# Substitutions in a nanobody against a UspA domain-containing protein

The target is a UspA domain-containing protein from Actinomycetota.

Target sequence: MMNRIFVAVDDSSPALAAATFAIRLVLEQPAELHFVTINEPGRDSDIILRYVSSLAADAGVAASVEKCDGDHPFDALLVAAQLWKADLIIMGRSDMRRPGQPYVGSQTEHLLEFTHLPVLVVPDPEKSPQ

Starting nanobody, numbered sequentially along the chain: QVQLVESGGGSVQAGGSLRLSCAASGSTFNIGVMGWYRQAPGKQRELVAAIFSDGDPNYADFVKGRFTISRDNAKNTVYLQMNSLKPEDTAVYYCKAFKRSPSSPDIIYLYWGQGTQVTVSS

Predicted structure:
Amino acid sequence: MMNRIFVAVDDSSPALAAATFAIRLVLEQPAELHFVTINEPGRDSDIILRYVSSLAADAGVAASVEKCDGDHPFDALLVAAQLWKADLIIMGRSDMRRPGQPYVGSQTEHLLEFTHLPVLVVPDPEKSPQ
Amino acid sequence: QVQLVESGGGSVQAGGSLRLSCAASGSTFNIGVMGWYRQAPGKQRELVAAIFSDGDPNYADFVKGRFTISRDNAKNTVYLQMNSLKPEDTAVYYCKAFKRSPSSPDIIYLYWGQGTQVTVSS
């Protein structure tokens, strides 16, 4: 049973869809919700975490947040999930420029190769403009 | 369907000021965050400042004390007042908005403007 849901987010459509999907899961089956983003120079980590937290709060769902630092962002996410004792990782599917072809994304592929946790990958709810 | 139009860019000497505007038009209901990003040639696009619908701002560390973001919710417009400009501020400045879909609240739309050039000469 999922008790601790770890959600990796960034400022992409599929990552934000993963956040809204995770919020909906918690509404149906109460669990602890944790949003995590990679903290890189020039990235809008604080804005992303504050935005997804406001989405959760609007739905009446409590969530915690974390910024991960590191030269190897996939390893940082895995370590953060282990330290937080996640039961499930939720993340968005990276979208490619070739519409109609499934692609999981390089970040998602690396995480799936090295985690022992269940991973739920949320697809991009919008098709690429091109 | 939101269109973002930036204006107010141009050329200025170091130490000068510019005020950027970004007007959102179309289906502007539920725009929760608007912000400014910049990209210099050969660099990655980076956050400059953002402002939530309640007027609470967020700034990148490099712009502390020099830039001020503000928002006019009645006009769906965000402003960036840029003071004490330096040649390092030369970039194309882009407006960005996060909007929650009114019909499918699980969907978050991200919109970008076309950008406005800011050039700061020494």

All structures and changes in binding described here are computational predictions that no measurement has confirmed.

## Step 1: D106→S

In the binder's CDR3, D106 lies against target T20 and R24, hydrogen-bonding to T20 through backbone and forming a salt bridge with R24. What does serine do here?

Result: The substitution is expected to reduce affinity. S106 keeps only the hydrogen bond, and elsewhere the binder's D54 loses its salt bridge to target R50 and its L110 leaves target S13. The short, neutral side chain probably gives up contact without supplying a replacement.

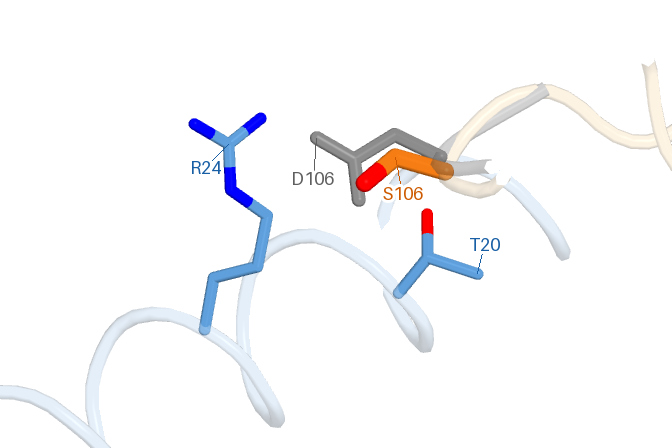
D106→S beside target T20 and R24, with the old side chain gray, the new one orange and target residues blue. Throughout, dashed lines are the polar contacts of just the one model drawn; the text goes by what most predictions agree on, which may be fewer bonds.

## Step 2: F52→M + F98→L + Y109→F

The binder's F52, in CDR2, rests on target I47, R50 and Y51. In CDR3, F98 meets target L16 and Y51, and Y109 meets target E126. How does this set of hydrophobic replacements fare?

Result: It is expected to hurt binding badly, and no reliable complex emerges. Losing both rings beside target Y51 is a plausible cause, though the substitutions cannot be judged separately.

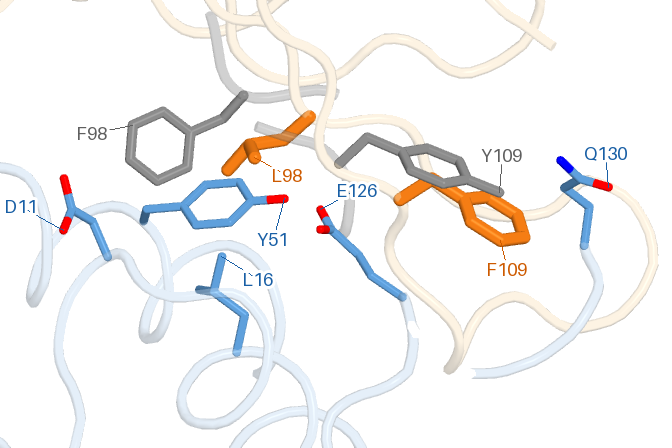
F98→L and Y109→F with target D11, L16, Y51, E126 and Q130.

## Step 3: D56→K

D56, in the binder's CDR2, lies against target R50 and forms a salt bridge with it. What follows from reversing its charge?

Result: A large drop in affinity is expected. The model cannot place the binder with confidence, most likely because lysine brings a positive charge up to the positive R50.

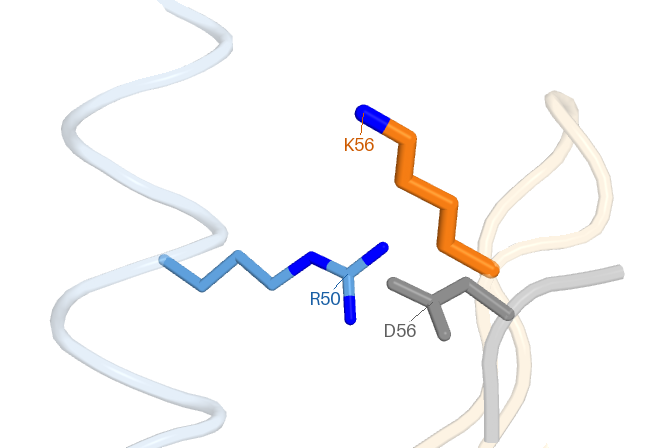
D56→K beside target R50.

## Step 4: F98→W

The binder's F98 touches L16 and Y51, which belong to separate helical stretches of the target. How does a larger ring fare?

Result: Tryptophan is expected to enhance affinity, and this design becomes the incumbent, the best so far on which later steps build. W98 retains both partners and also reaches target D11, I47 and I48. The broader indole ring seems to fill a mostly hydrophobic space that phenylalanine only partly occupies.

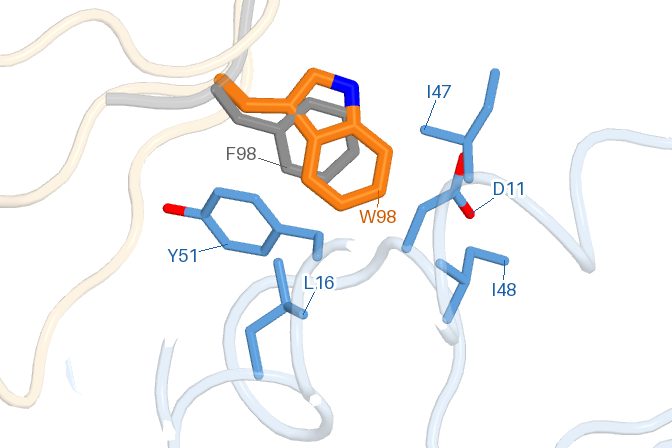
F98→W among target D11, L16, I47, I48 and Y51.

## Step 5: D56→N + P105→Q + I108→V

The binder's D56 pairs with target R50. In CDR3, P105 just grazes target T20, while I108 nestles against target L16, Y51 and L55. What happens when all three change?

Result: The combination is expected to reduce affinity sharply, with no dependable binding arrangement. It removes a charge, frees a proline-constrained backbone and shortens a hydrophobic side chain, and any of these could contribute.

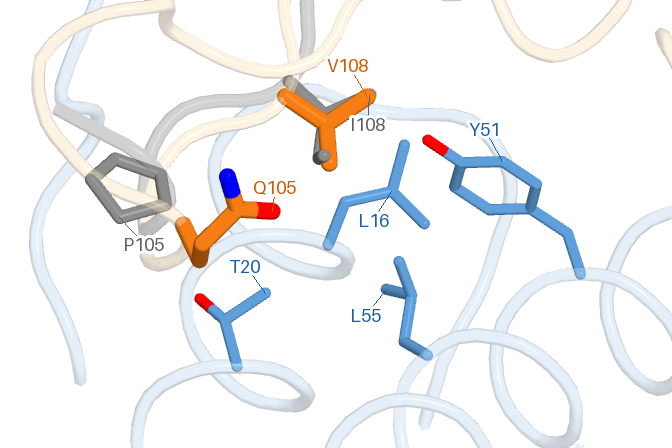
I108→V and P105→Q with target L16, T20, Y51 and L55.

## Step 6: S53→K

S53 sits in the binder's CDR2 and has no consistent partner on the target. Does a long, positive side chain matter here?

Result: Affinity is expected to stay about the same, so the incumbent stands. K53 finds no lasting partner either. Unlike lysine at binder position 56, it presumably stays clear of the target.

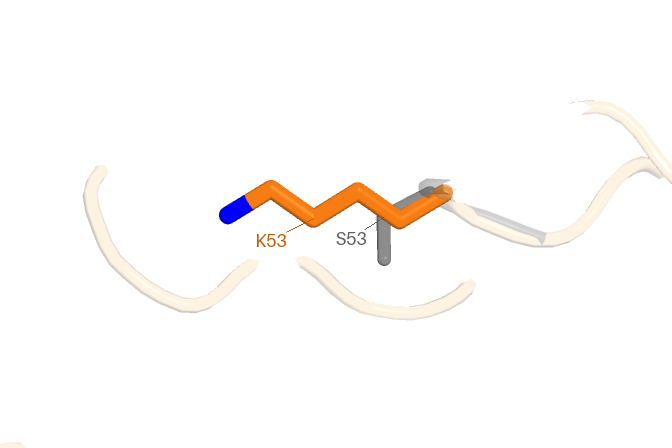
S53→K, with no target residue near enough to draw.

## Step 7: I108→R

The binder's I108 lies on the patch formed by target L16, Y51 and L55. What does arginine make of that setting?

Result: This is expected to hurt binding severely, and the predicted placement becomes unreliable. A largely nonpolar patch probably cannot accommodate a long side chain whose charged tip needs water or an acidic partner.

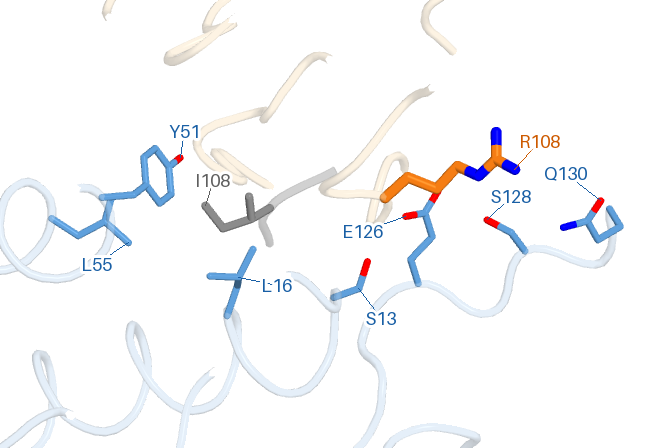
I108→R with the two designs superimposed, showing target residues including L16, Y51, L55 and E126.

## Step 8: S104→V

S104, in the binder's CDR3, makes no persistent contact with the target. What comes of a branched, nonpolar side chain here?

Result: Valine is expected to enhance affinity greatly, and it joins W98 in the new incumbent. V104 leans on target R24, and the binder's P105 now settles against target T20 and F21. The loop appears to seat better along this helix, with valine perhaps using the hydrocarbon stem of the arginine.

The predicted gain comes even though binder D106 loses its salt bridge to R24 and binder L47 its backbone hydrogen bond to target G42. Contact with R24 may therefore matter more than pairing with its charge.

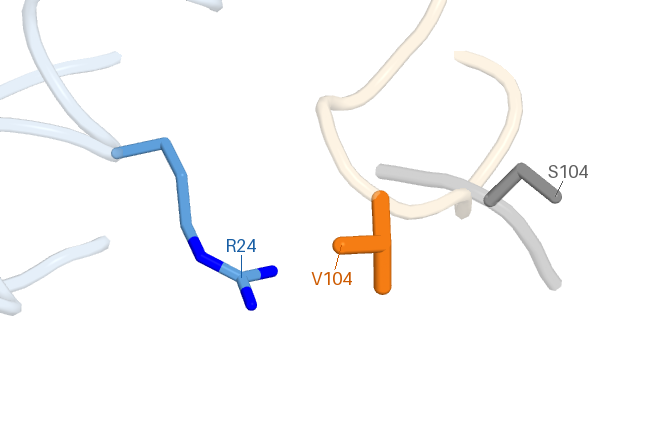
S104→V beside target R24, with the two designs superimposed.

## Step 9: D56→E

The binder's D56 still touches target R50 and forms a salt bridge with it. What does a longer acid do?

Result: Little change in affinity is expected, and the incumbent keeps D56. E56 touches R50 without the salt bridge, while binder L47 regains its backbone bond to target G42. The bridge thus looks dispensable, which suggests that lysine's predicted cost here comes more from repulsion.

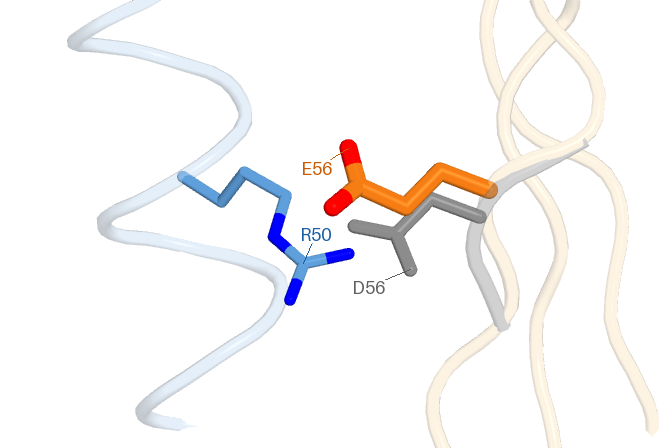
D56→E beside target R50.

## Step 10: D56→I + N58→F + W98→I

In the binder's CDR2, D56 pairs with target R50 and N58 touches target I47. In CDR3, W98 spans target D11, L16, I47, I48 and Y51. How do three nonpolar replacements fare?

Result: They are expected to reduce affinity steeply, leaving no credible model of the complex. Isoleucine is unlikely to cover the surface that tryptophan does, but the CDR2 substitutions may share responsibility.

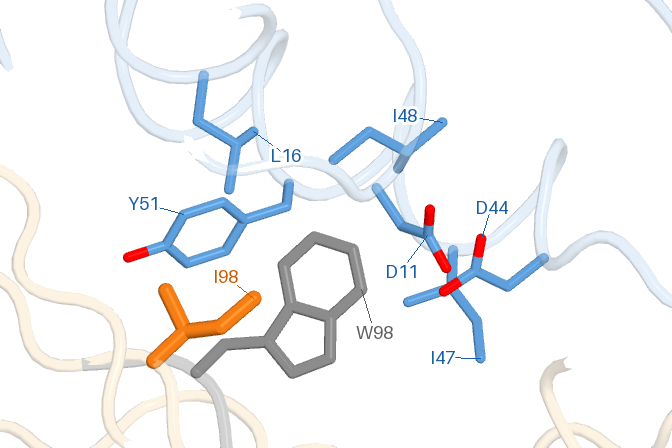
W98→I among target D11, L16, D44, I47, I48 and Y51.

## Step 11: F52→H + D56→T + I108→L

The binder's F52 covers target I47, R50 and Y51, and its D56 pairs with R50. Its I108 contacts target L16, T20, Y51 and L55. What is the effect of replacements of broadly similar size?

Result: Together they are expected to hurt a great deal, and the binder's position is left uncertain. A more polar ring, a lost charge and different branching are all possible causes.

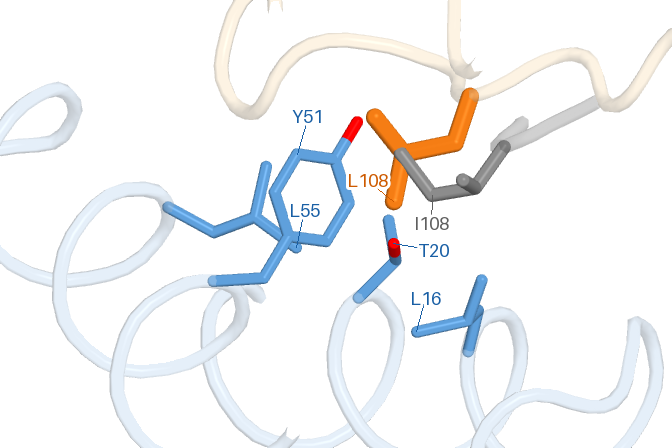
I108→L with target L16, T20, Y51 and L55.

## Step 12: Y59→E

Y59, in the binder's CDR2, does not regularly touch the target. What happens when an acid replaces the ring?

Result: The expected affinity is essentially unchanged, and the incumbent stays. E59 also lacks a stable contact, so the side chain probably contributes little to the interface in this setting.

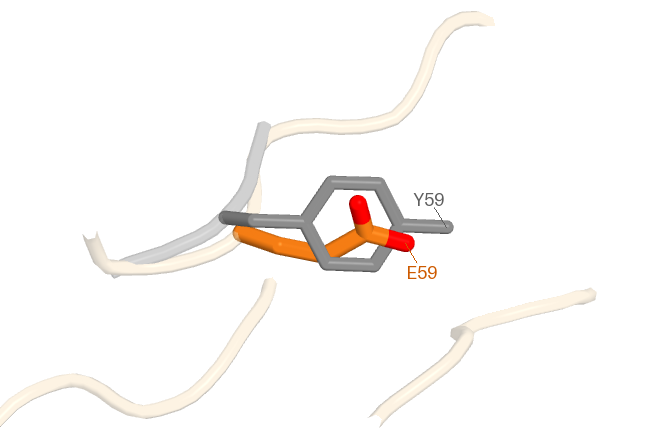
Y59→E, with no target residue within drawing range.

## Step 13: P105→Y

The binder's P105 rests against target T20 and F21. How does tyrosine compare?

Result: Tyrosine is expected to reduce affinity. Y105 contacts target R24 instead, and binder V104 loses its hold on that residue. Binder R100 gains a salt bridge to target D58, but binder K96 loses one to target D44. Compact, rigid proline likely supports a loop shape that the bulky ring disturbs.

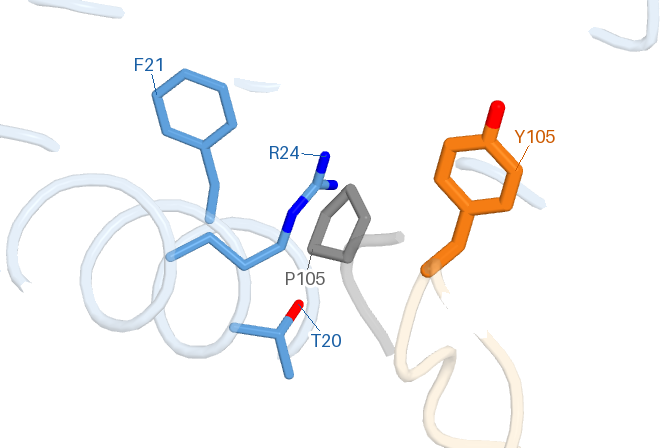
P105→Y with target T20, F21 and R24.

## Step 14: V33→G

V33, in the binder's CDR1, touches target Y51. What does removing its side chain do?

Result: A major loss of affinity is expected, and no trustworthy complex is found. Glycine probably leaves a gap beside Y51, and its flexibility may also loosen the binder's local structure.

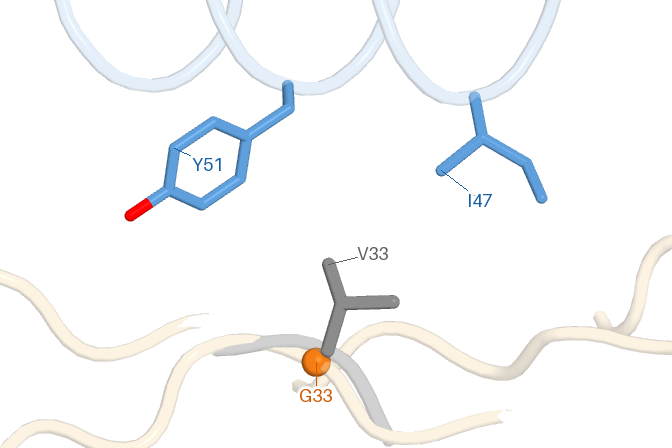
V33→G near target I47 and Y51, with the two designs superimposed.

## Step 15: N58→K + D106→H + L110→P

The binder's N58 touches target I47, and its D106 lies on target T20 with a backbone hydrogen bond. Its L110, in CDR3, meets target S12 and L16. How does the binder take these substitutions?

Result: They are expected to hurt binding heavily, with no convincing placement on the target. Proline could distort CDR3, and lysine adds positive charge near target arginines, but neither effect is isolated.

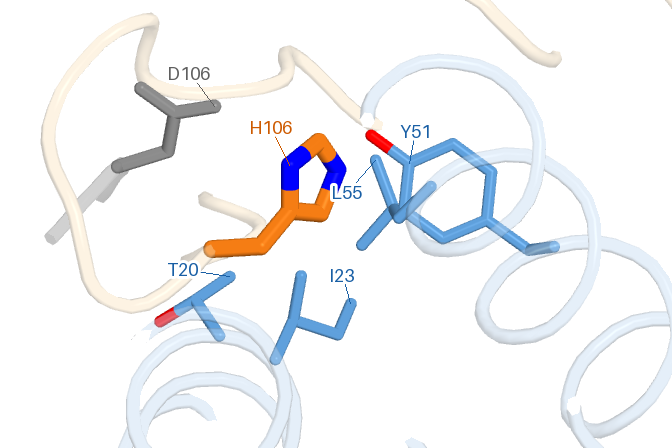
D106→H near target T20, I23, Y51 and L55, with the two designs superimposed.

## Step 16: N58→Q + Y109→H + L110→S

The binder's N58 contacts target I47 and its L110 contacts target S12 and L16, while Y109 has no regular partner in the incumbent. What do polar replacements bring?

Result: Affinity is expected to fall a long way, and the binding arrangement cannot be trusted. Losing leucine's nonpolar contact with target L16 is one reasonable explanation, though the other substitutions may matter too.

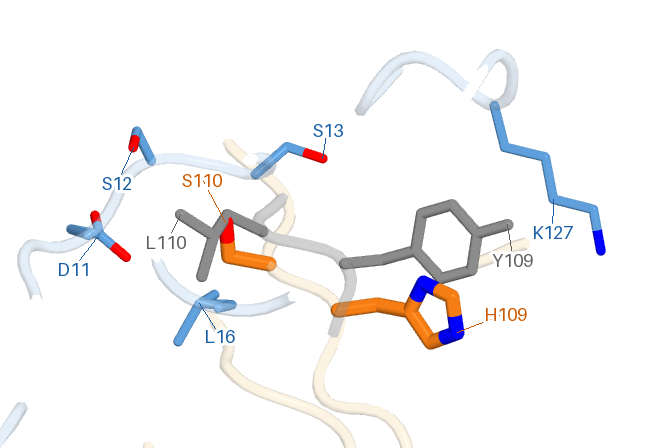
L110→S and Y109→H with target D11, S12, S13, L16 and K127.

## Step 17: D56→E + V104→T + D106→G

The binder's D56 pairs with target R50, its V104 leans on target R24, and its D106 touches and hydrogen-bonds to target T20. How does this combination compare with the incumbent?

Result: It is expected to reduce affinity drastically and yields no reliable complex. Since D56→E alone is about neutral, suspicion falls on CDR3, where threonine makes position 104 more polar and glycine may slacken the loop.

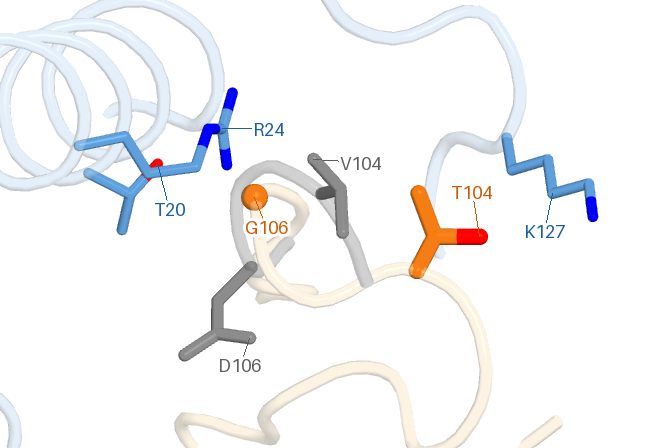
D106→G and V104→T with target T20, R24 and K127.

## Step 18: D56→E + N58→V + Y59→E

In the binder's CDR2, D56 pairs with target R50, N58 touches target I47, and Y59 has no lasting partner. What happens when they change together?

Result: The set is expected to help binding, and all three substitutions enter the new incumbent. V58 contacts target R43 as well as I47, E59 makes a backbone hydrogen bond with R43, and framework residue L47 of the binder also meets that arginine. E56 only brushes target R50. Some hold on target D44 is lost, namely the packing of binder Y37 and the salt bridge from binder K96.

Valine plausibly suits I47 and the stem of R43. Each glutamate is about neutral alone, which points toward V58, but valine is never tested singly and the three may act together.

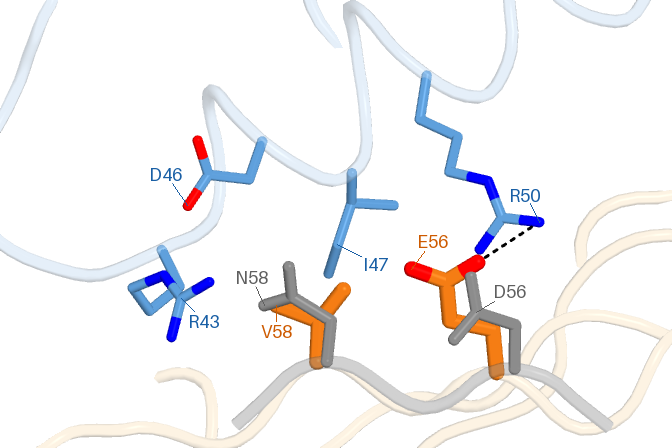
N58→V and D56→E with target R43, D46, I47 and R50.

## The resulting design

The best design overall carries D56→E + N58→V + Y59→E + F98→W + S104→V. Its interface is predicted with confidence, and its affinity is expected to be far higher than that of the starting nanobody.

Final sequence: QVQLVESGGGSVQAGGSLRLSCAASGSTFNIGVMGWYRQAPGKQRELVAAIFSDGEPVEADFVKGRFTISRDNAKNTVYLQMNSLKPEDTAVYYCKAWKRSPSVPDIIYLYWGQGTQVTVSS

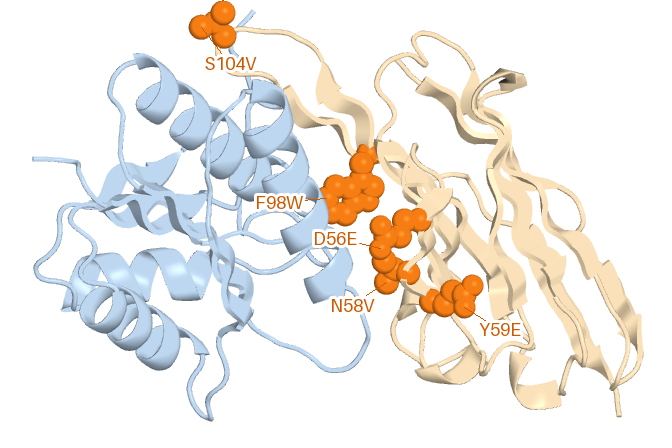
The whole final complex, with the target pale blue, the binder pale orange and the side chains that differ from the start as orange spheres.

## What this target wants from a binder

The predictions favor close coverage of the largely hydrophobic surface formed by target L16, I47, I48, Y51 and L55. On the binder, that means a large aromatic at 98, with tryptophan preferred to phenylalanine, and nonpolar side chains such as V33 and I108. F52 and L110 also cover this surface, though they are changed only alongside other residues.

Along target T20, F21 and R24, the predictions favor the binder's compact V104 and P105, with D106 retained against T20. Near target R43 and I47, they favor V58 in the company of E56 and E59. The final model also keeps polar links from binder K96 to target D11 and from binder Y37 to target D44, neither of which is tested directly.

The substitutions to avoid, on these predictions, are a positive charge at binder position 56 or 108, glycine at 33, a bulky ring at 105 and, at least in the starting loop, serine at 106. Individual salt bridges appear more expendable than the nonpolar fit, since some disappear in steps that are expected to enhance affinity.